The target is pyridoxine/pyridoxamine 5'-phosphate oxidase from Micrococcales.

Target sequence (residues cited without a prefix): MTLDPQDRAAIAAHVREEGRGIVATVTPDGEPEAALVGITALDDGTLIFNVVPWARKLANIEANGRAAVVVGTTARVSVQFEGAATITEGDEAEHFAAEFERLMPGSKSRYEGYEVVVVRPEWLRVYDVSHRPPLVVEAAW

Starting antibody Fv (heavy chain H: and light chain L:, each numbered sequentially): VH: EVQLQQSGAELVRPGASVKLSCTASGFSITDVYMHWVKQRPEQGLEWIGRIDPRYGETEYDPSFQGKATITADTSSNTAYLELSSLTSEDTAVYYCTRTRKRGQVGMDYWGQGTSVTVSS VL: DIQMTQSPASLSASVGETVTITCRASGNIEGWFAWYQQKQGKSPQLLVYNANKLADGVPSRFSGSGSGTQYSLKINSLQPEDFGSYYCQHLLEDYPRTFGGGTKLEVK

Modelled complex:
Amino acid sequence: MTLDPQDRAAIAAHVREEGRGIVATVTPDGEPEAALVGITALDDGTLIFNVVPWARKLANIEANGRAAVVVGTTARVSVQFEGAATITEGDEAEHFAAEFERLMPGSKSRYEGYEVVVVRPEWLRVYDVSHRPPLVVEAAW
Amino acid sequence: EVQLQQSGAELVRPGASVKLSCTASGFSITDVYMHWVKQRPEQGLEWIGRIDPRYGETEYDPSFQGKATITADTSSNTAYLELSSLTSEDTAVYYCTRTRKRGQVGMDYWGQGTSVTVSS
Amino acid sequence: DIQMTQSPASLSASVGETVTITCRASGNIEGWFAWYQQKQGKSPQLLVYNANKLADGVPSRFSGSGSGTQYSLKINSLQPEDFGSYYCQHLLEDYPRTFGGGTKLEVK
């Protein structure tokens, strides 16, 4: 069965199973940058990762509020996400940090100074090489 | 305006305990880590420990395990330091201070200090 | 535990001179690092956060630098109000947030 991109909980479960992804951001000057991060997802499809306060991706997100994410780079099923990226603050940051630690036991999302970033996907693509030819399905969220 | 107001000076006997307070204004202590720092006369700064008041979680320098107990009362926006089994080595000024949980790594506001004198 | 070796322990300088204070960590602390100034009889005050960012109200003659295990505080063109004690500190999670031994900056 192909992963259904309209089933947000199933997509989130796949993200949690993989536990890592590539996050791509763009500098104010339009240059692409990408990095591997530990990442998880809530059942509504919200993606969560954390980052040191001096990370280059934070300046990029502050400048344009966008990110792309790829999960499942070594799996037969990969998911591409595109959407709004937010550096969370206050009670919202505490909520997402707690959820990250609950979903990724042993992770350290509450280091002093750590920023908690959420990505809210607006579009995604599921690419499934378990089929011949590969199945490609897309959704808008 | 952010302020940390500490309790007054203490003159105590060896073997006794003392409990110092640090009341925050201008922010909620549930949004930060609260720390305690010791400074003996003409000496440097020693980190005692911290509390995350939102979750009640504490962390101590091993040299203060069993000596110091850090607590917080979120309803009064106050952090506390209790020192037990006092000796002359506990004679010092004790500071409360905070660190932000996000973005900034450093103790950005400090209380005025509380002098504790343990008489021999 | 991570030890912070601060040098020099004391320093005499004249107004207008440039001075550098250094701090070495016994393990990698990756920018979880701050500098403080303490004037005689006063509480410490944050000077540099995130290893190289000036706290609000700190004059631009101060600068912090370094990464990994080696960090420096530079004060260009010393002013009379700059004399006092300086402390480094690491703030790496899960380790005691130890301070350096301090540097007393005195007028020559």

All structures and outcomes here are computed predictions, not measurements.

Problem: True or false: H:Y55M+H:R102S would boost the binder's affinity for the target.

Solution: False; predicted affinity falls steeply. In the starting baseline, H:Y55 in CDR-H2 hydrogen-bonds to E94 and rests against R110, while H:R102 in CDR-H3 forms a salt bridge with E94. Both changes remove a polar partner of that glutamate, so neither can be blamed alone. The variant has no reliable modelled placement.

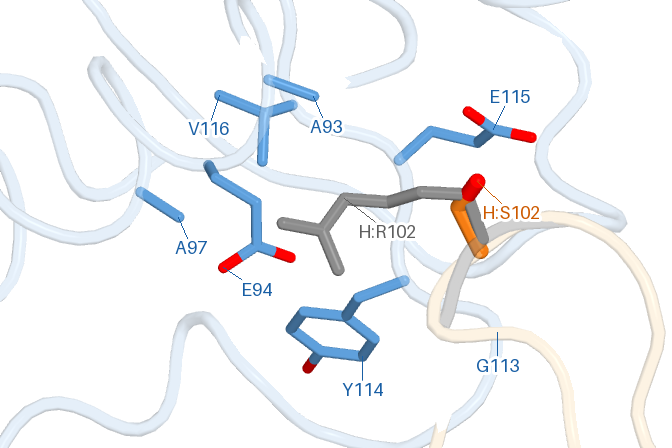
H:R102S overlaid on the baseline pose near E94 and E115, with the old side chain gray, the new one orange and target residues blue. Here and below, any dashes link polar atoms that lie close in one sampled model; the text counts only contacts that most of the models share.

Problem: True or false: H:R50Y strengthens binding to the target.

Solution: False; predicted binding gets much weaker. H:R50 in CDR-H2 forms a salt bridge with E112 on a target loop. The variant's pose is uncertain, but neutral tyrosine presumably cannot replace that charge pairing.

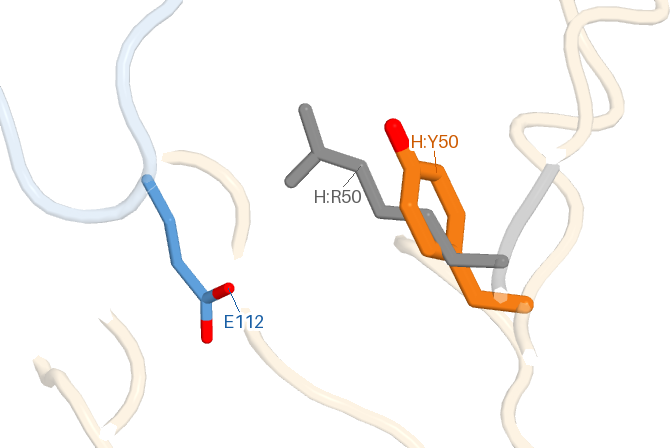
H:R50Y beside E112.

Problem: Is the H:T99A+L:G31H variant an improvement over the baseline for binding the target?

Solution: Yes, a predicted improvement. In CDR-H3, H:A99 gives up threonine's hydrogen bond to E112 and only grazes it. In CDR-L1, L:H31 lays a ring against W54, which glycine hardly reached, and elsewhere H:R102 gains contact with A93. The added packing may outweigh the lost bond, though the changes are not tested separately. Both enter the baseline.

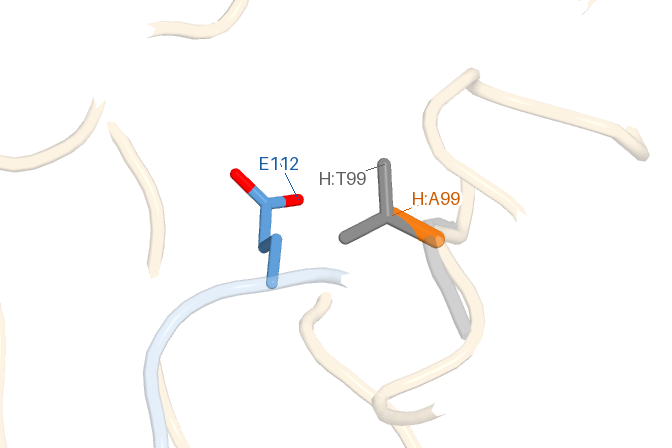
H:T99A beside E112.

Problem: In what direction, if any, would H:D31R+L:Y95A move binding to the target?

Solution: Downward, by prediction. H:R31 in CDR-H1 turns a like-charge encounter with D91 into a salt bridge, while L:95 in CDR-L3 has no steady contact either way. Although H:R102 gains backbone hydrogen bonds, H:R54 loses its bridge to D91, H:Y55 its bond to E94 and L:D94 its bridge to K108. Those losses may outweigh the gains.

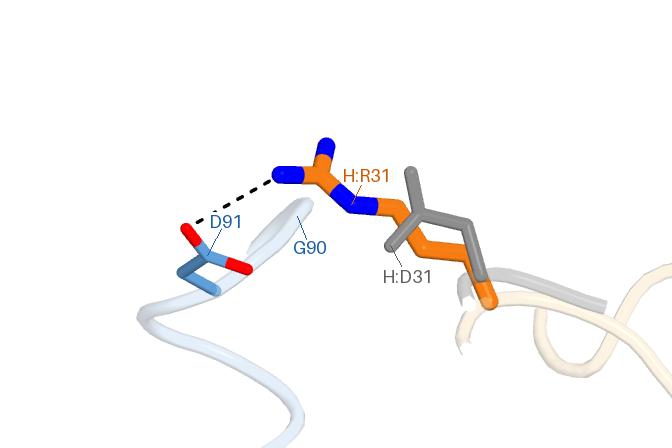
H:D31R beside G90 and D91.

Problem: Is H:K101Y harmful or helpful to the complex with the target?

Solution: Very harmful, in the prediction. H:K101 in CDR-H3 pairs with E94 and makes a backbone hydrogen bond with G113. The variant cannot be placed with confidence, but tyrosine's bulk and lack of charge probably suit this acidic site poorly.

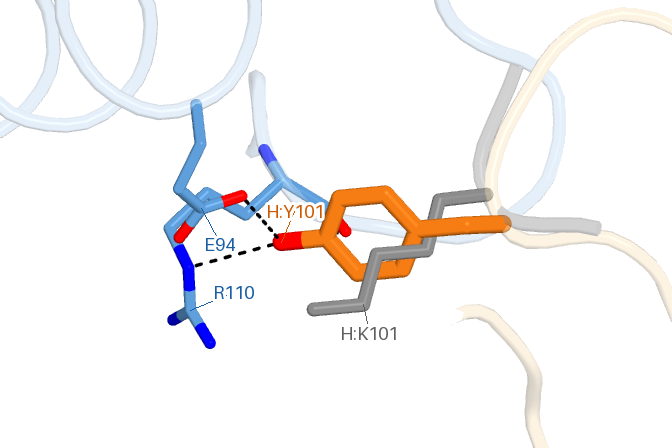
H:K101Y beside E94 and R110.

Problem: True or false: H:D31R alone would boost the binder's affinity for the target.

Solution: False; computed affinity goes down. The bridge to D91 forms again, but H:Y55 again loses E94 and L:D94 loses K108, while H:R102 leaves A93 and bonds to the S109 backbone. Relieving a local repulsion apparently unsettles the wider interface, even with L:Y95 intact.

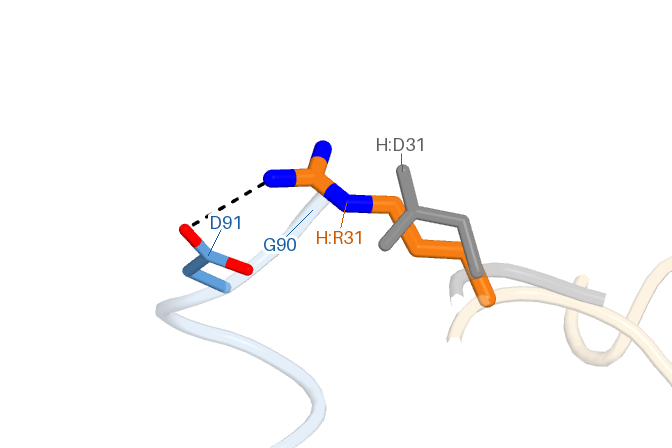
H:D31R next to G90 and D91.

Problem: True or false: H:R102H strengthens binding to the target.

Solution: False; modelled binding gets far weaker. H:R102 lies against A93 and E115 while pairing with E94. Histidine is shorter and mostly neutral, so it likely cannot do the same, though the variant's pose is too uncertain to tell.

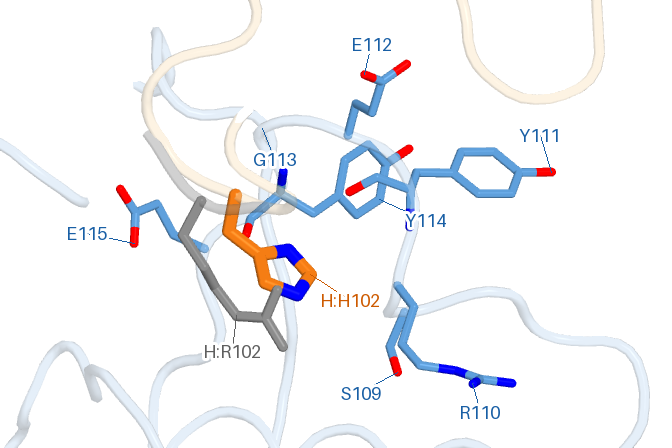
H:R102H overlaid on the baseline pose, near target residues S109 through E115.

Problem: Is the H:G103V variant an improvement over the baseline for binding the target?

Solution: No, it's predicted to be a large step backward. The backbone of H:G103 in CDR-H3 hydrogen-bonds to G113 and E115. No dependable pose emerges with valine, whose branched side chain may obstruct such a close approach.

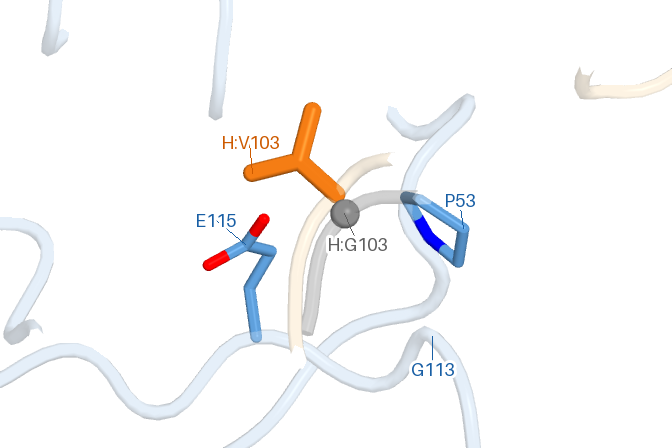
H:G103V among P53, G113 and E115.

Problem: In what direction, if any, would L:E93P move binding to the target?

Solution: Upward, by prediction. L:E93 in CDR-L3 touches Y111 and hydrogen-bonds to the E112 backbone, but also brings negative charge close to E112. Proline only brushes E112, and L:D94 loses its bridge to K108. Removing the repulsion, and perhaps stiffening the loop, seems worth the cost. The change joins the baseline.

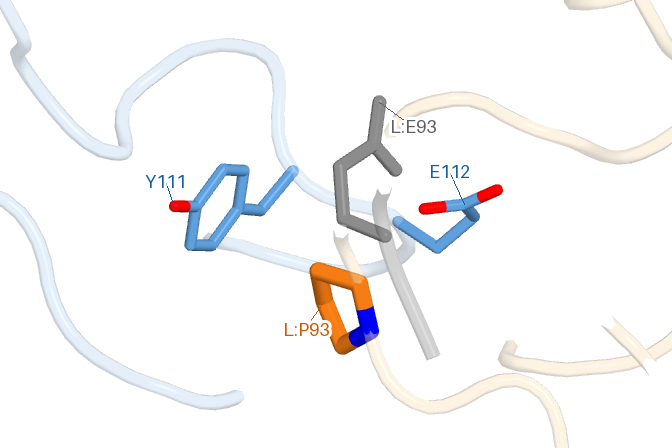
L:E93P beside Y111 and E112.

Problem: Is L:L92I harmful or helpful to the complex with the target?

Solution: Neither; it is predicted to be roughly neutral. This CDR-L3 position makes no steady target contact with either side chain. Nearby L:D94 gains a hydrogen bond to S109 without evident benefit, and the baseline keeps leucine.

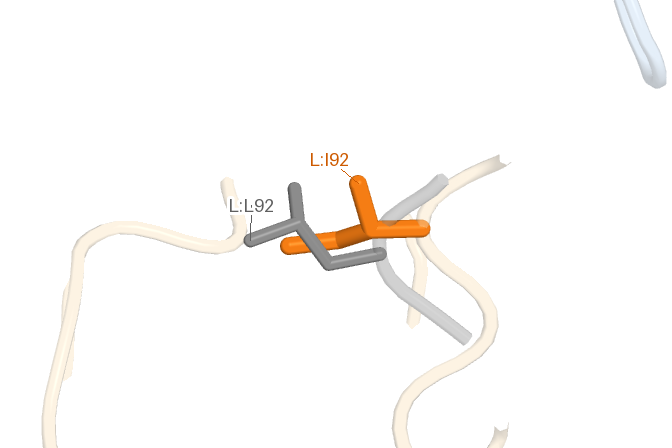
L:L92I, with no target residue near enough to draw.

Problem: True or false: H:R54F+L:E30K would boost the binder's affinity for the target.

Solution: False; predicted affinity drops sharply. H:R54 in CDR-H2 forms a salt bridge with E94, while L:E30 in CDR-L1 only skims W54. The lost bridge is a plausible cause, but the changes come together and the variant's placement is unreliable.

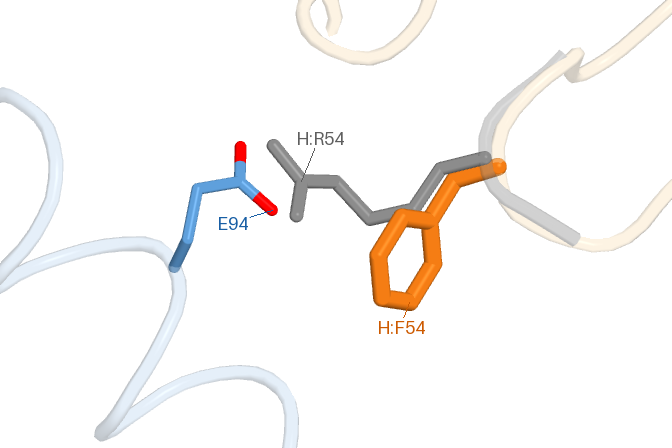
H:R54F overlaid on the baseline pose beside E94.

Problem: True or false: H:R54G strengthens binding to the target.

Solution: False; computed binding gets weaker. Glycine gives up both the packing and the salt bridge with E94 and makes no lasting contact. This suggests that the arginine matters in its own right.

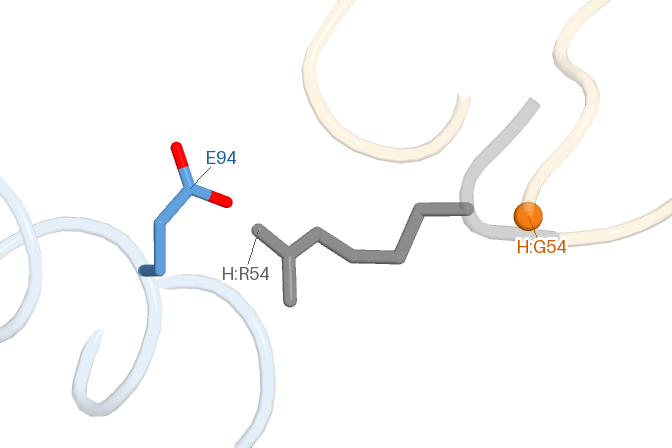
H:R54G beside E94.

Problem: Is the H:G103S variant an improvement over the baseline for binding the target?

Solution: No, it's a predicted step backward. Serine keeps the backbone bond to G113 and still hydrogen-bonds to E115, so the contacts do not explain the decline. With valine faring worse still, the position may need glycine's small size or backbone freedom.

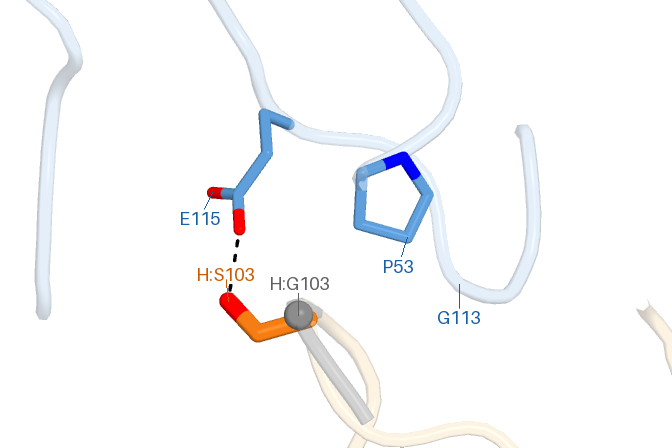
H:G103S among P53, G113 and E115.

Problem: In what direction, if any, would H:R102G+L:N50L move binding to the target?

Solution: Far downward, by prediction. H:G102 loses the E94 bridge and the packing against A93 and Y114, keeping only glancing contacts. In CDR-L2, L:L50 reaches P53 as well as W54, and L:E30 settles against W54. The drop fits the other H:R102 replacements, though L:N50L may share the blame.

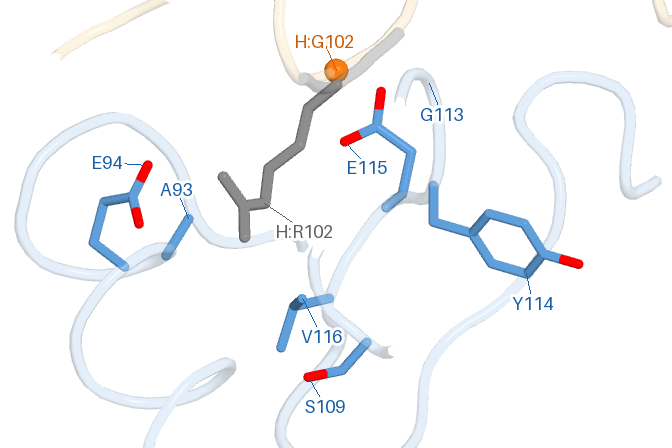
H:R102G near A93, E94, Y114 and E115.

Problem: Is L:N50W harmful or helpful to the complex with the target?

Solution: Harmful, in the prediction. Asparagine touches W54, and tryptophan extends that contact to P53. The contacts offer no clear explanation, but more hydrophobic bulk does not appear to help here.

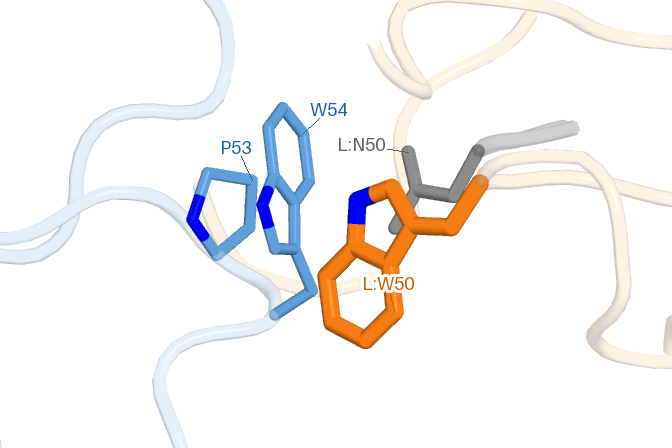
L:N50W beside P53 and W54.

Problem: True or false: H:R102M would boost the binder's affinity for the target.

Solution: False; predicted affinity goes far down. Methionine still lies against A93 and reaches V116, but loses Y114 and the E94 salt bridge. A long, flexible side chain seems insufficient without the positive charge.

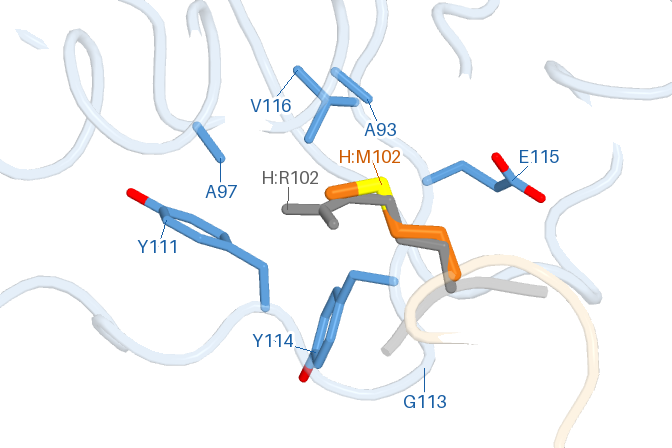
H:R102M near A93, Y114 and V116.

Problem: True or false: L:D94Q strengthens binding to the target.

Solution: True, modelled binding improves. In the current baseline, L:D94 in CDR-L3 has no steady contact. Glutamine nestles against S109 and R110, and H:E57 gains contact with K108. Greater reach and less negative charge near E112 may both help. The change is kept.

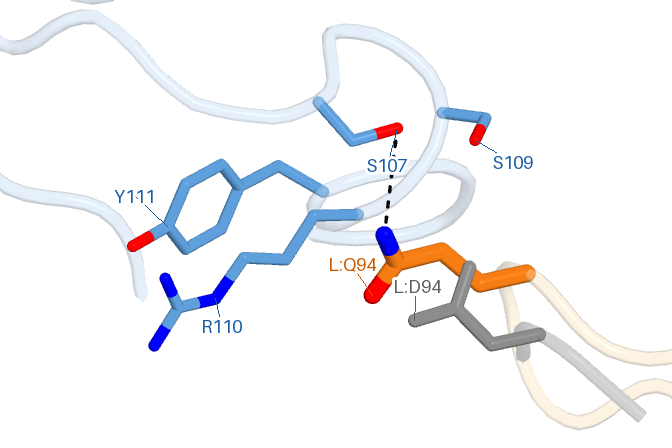
L:D94Q near S109, R110 and Y111.

The best design carries H:T99A+L:G31H+L:E93P+L:D94Q. It is predicted to bind far better than the start, with a confidently modelled interface.

Final sequence: VH: EVQLQQSGAELVRPGASVKLSCTASGFSITDVYMHWVKQRPEQGLEWIGRIDPRYGETEYDPSFQGKATITADTSSNTAYLELSSLTSEDTAVYYCTRARKRGQVGMDYWGQGTSVTVSS VL: DIQMTQSPASLSASVGETVTITCRASGNIEHWFAWYQQKQGKSPQLLVYNANKLADGVPSRFSGSGSGTQYSLKINSLQPEDFGSYYCQHLLPQYPRTFGGGTKLEVK

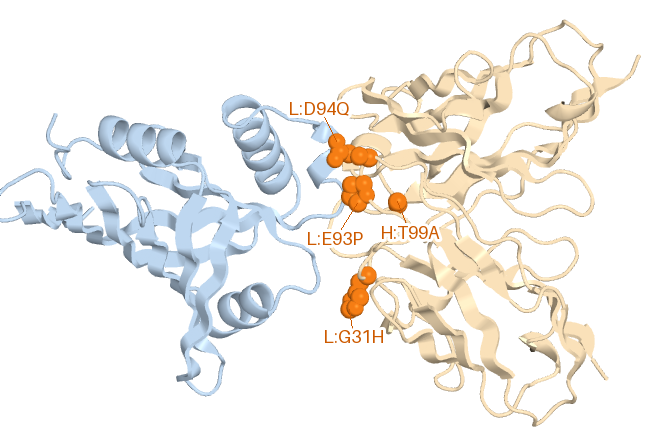
The final complex, with the target pale blue, the binder pale orange and the changed side chains as orange spheres.

The predictions favor positive charge against the target's acidic residues: H:R54, H:K101 and H:R102 around E94, and H:R50, accompanied by L:R97, at E112. They favor glycine at H:103, whose backbone approaches E115. Target W54 is met by the rings of L:H31 and L:W32, with the histidine supported only jointly with H:A99. In CDR-L3, neutral residues do better than the original acids, with proline at L:93 against E112 and glutamine at L:94 against S109 and R110.

The changes to avoid are neutral replacements at H:50, H:54, H:101 or H:102, added bulk at H:103, tryptophan at L:50 and arginine at H:31, where an attractive new salt bridge comes with losses elsewhere.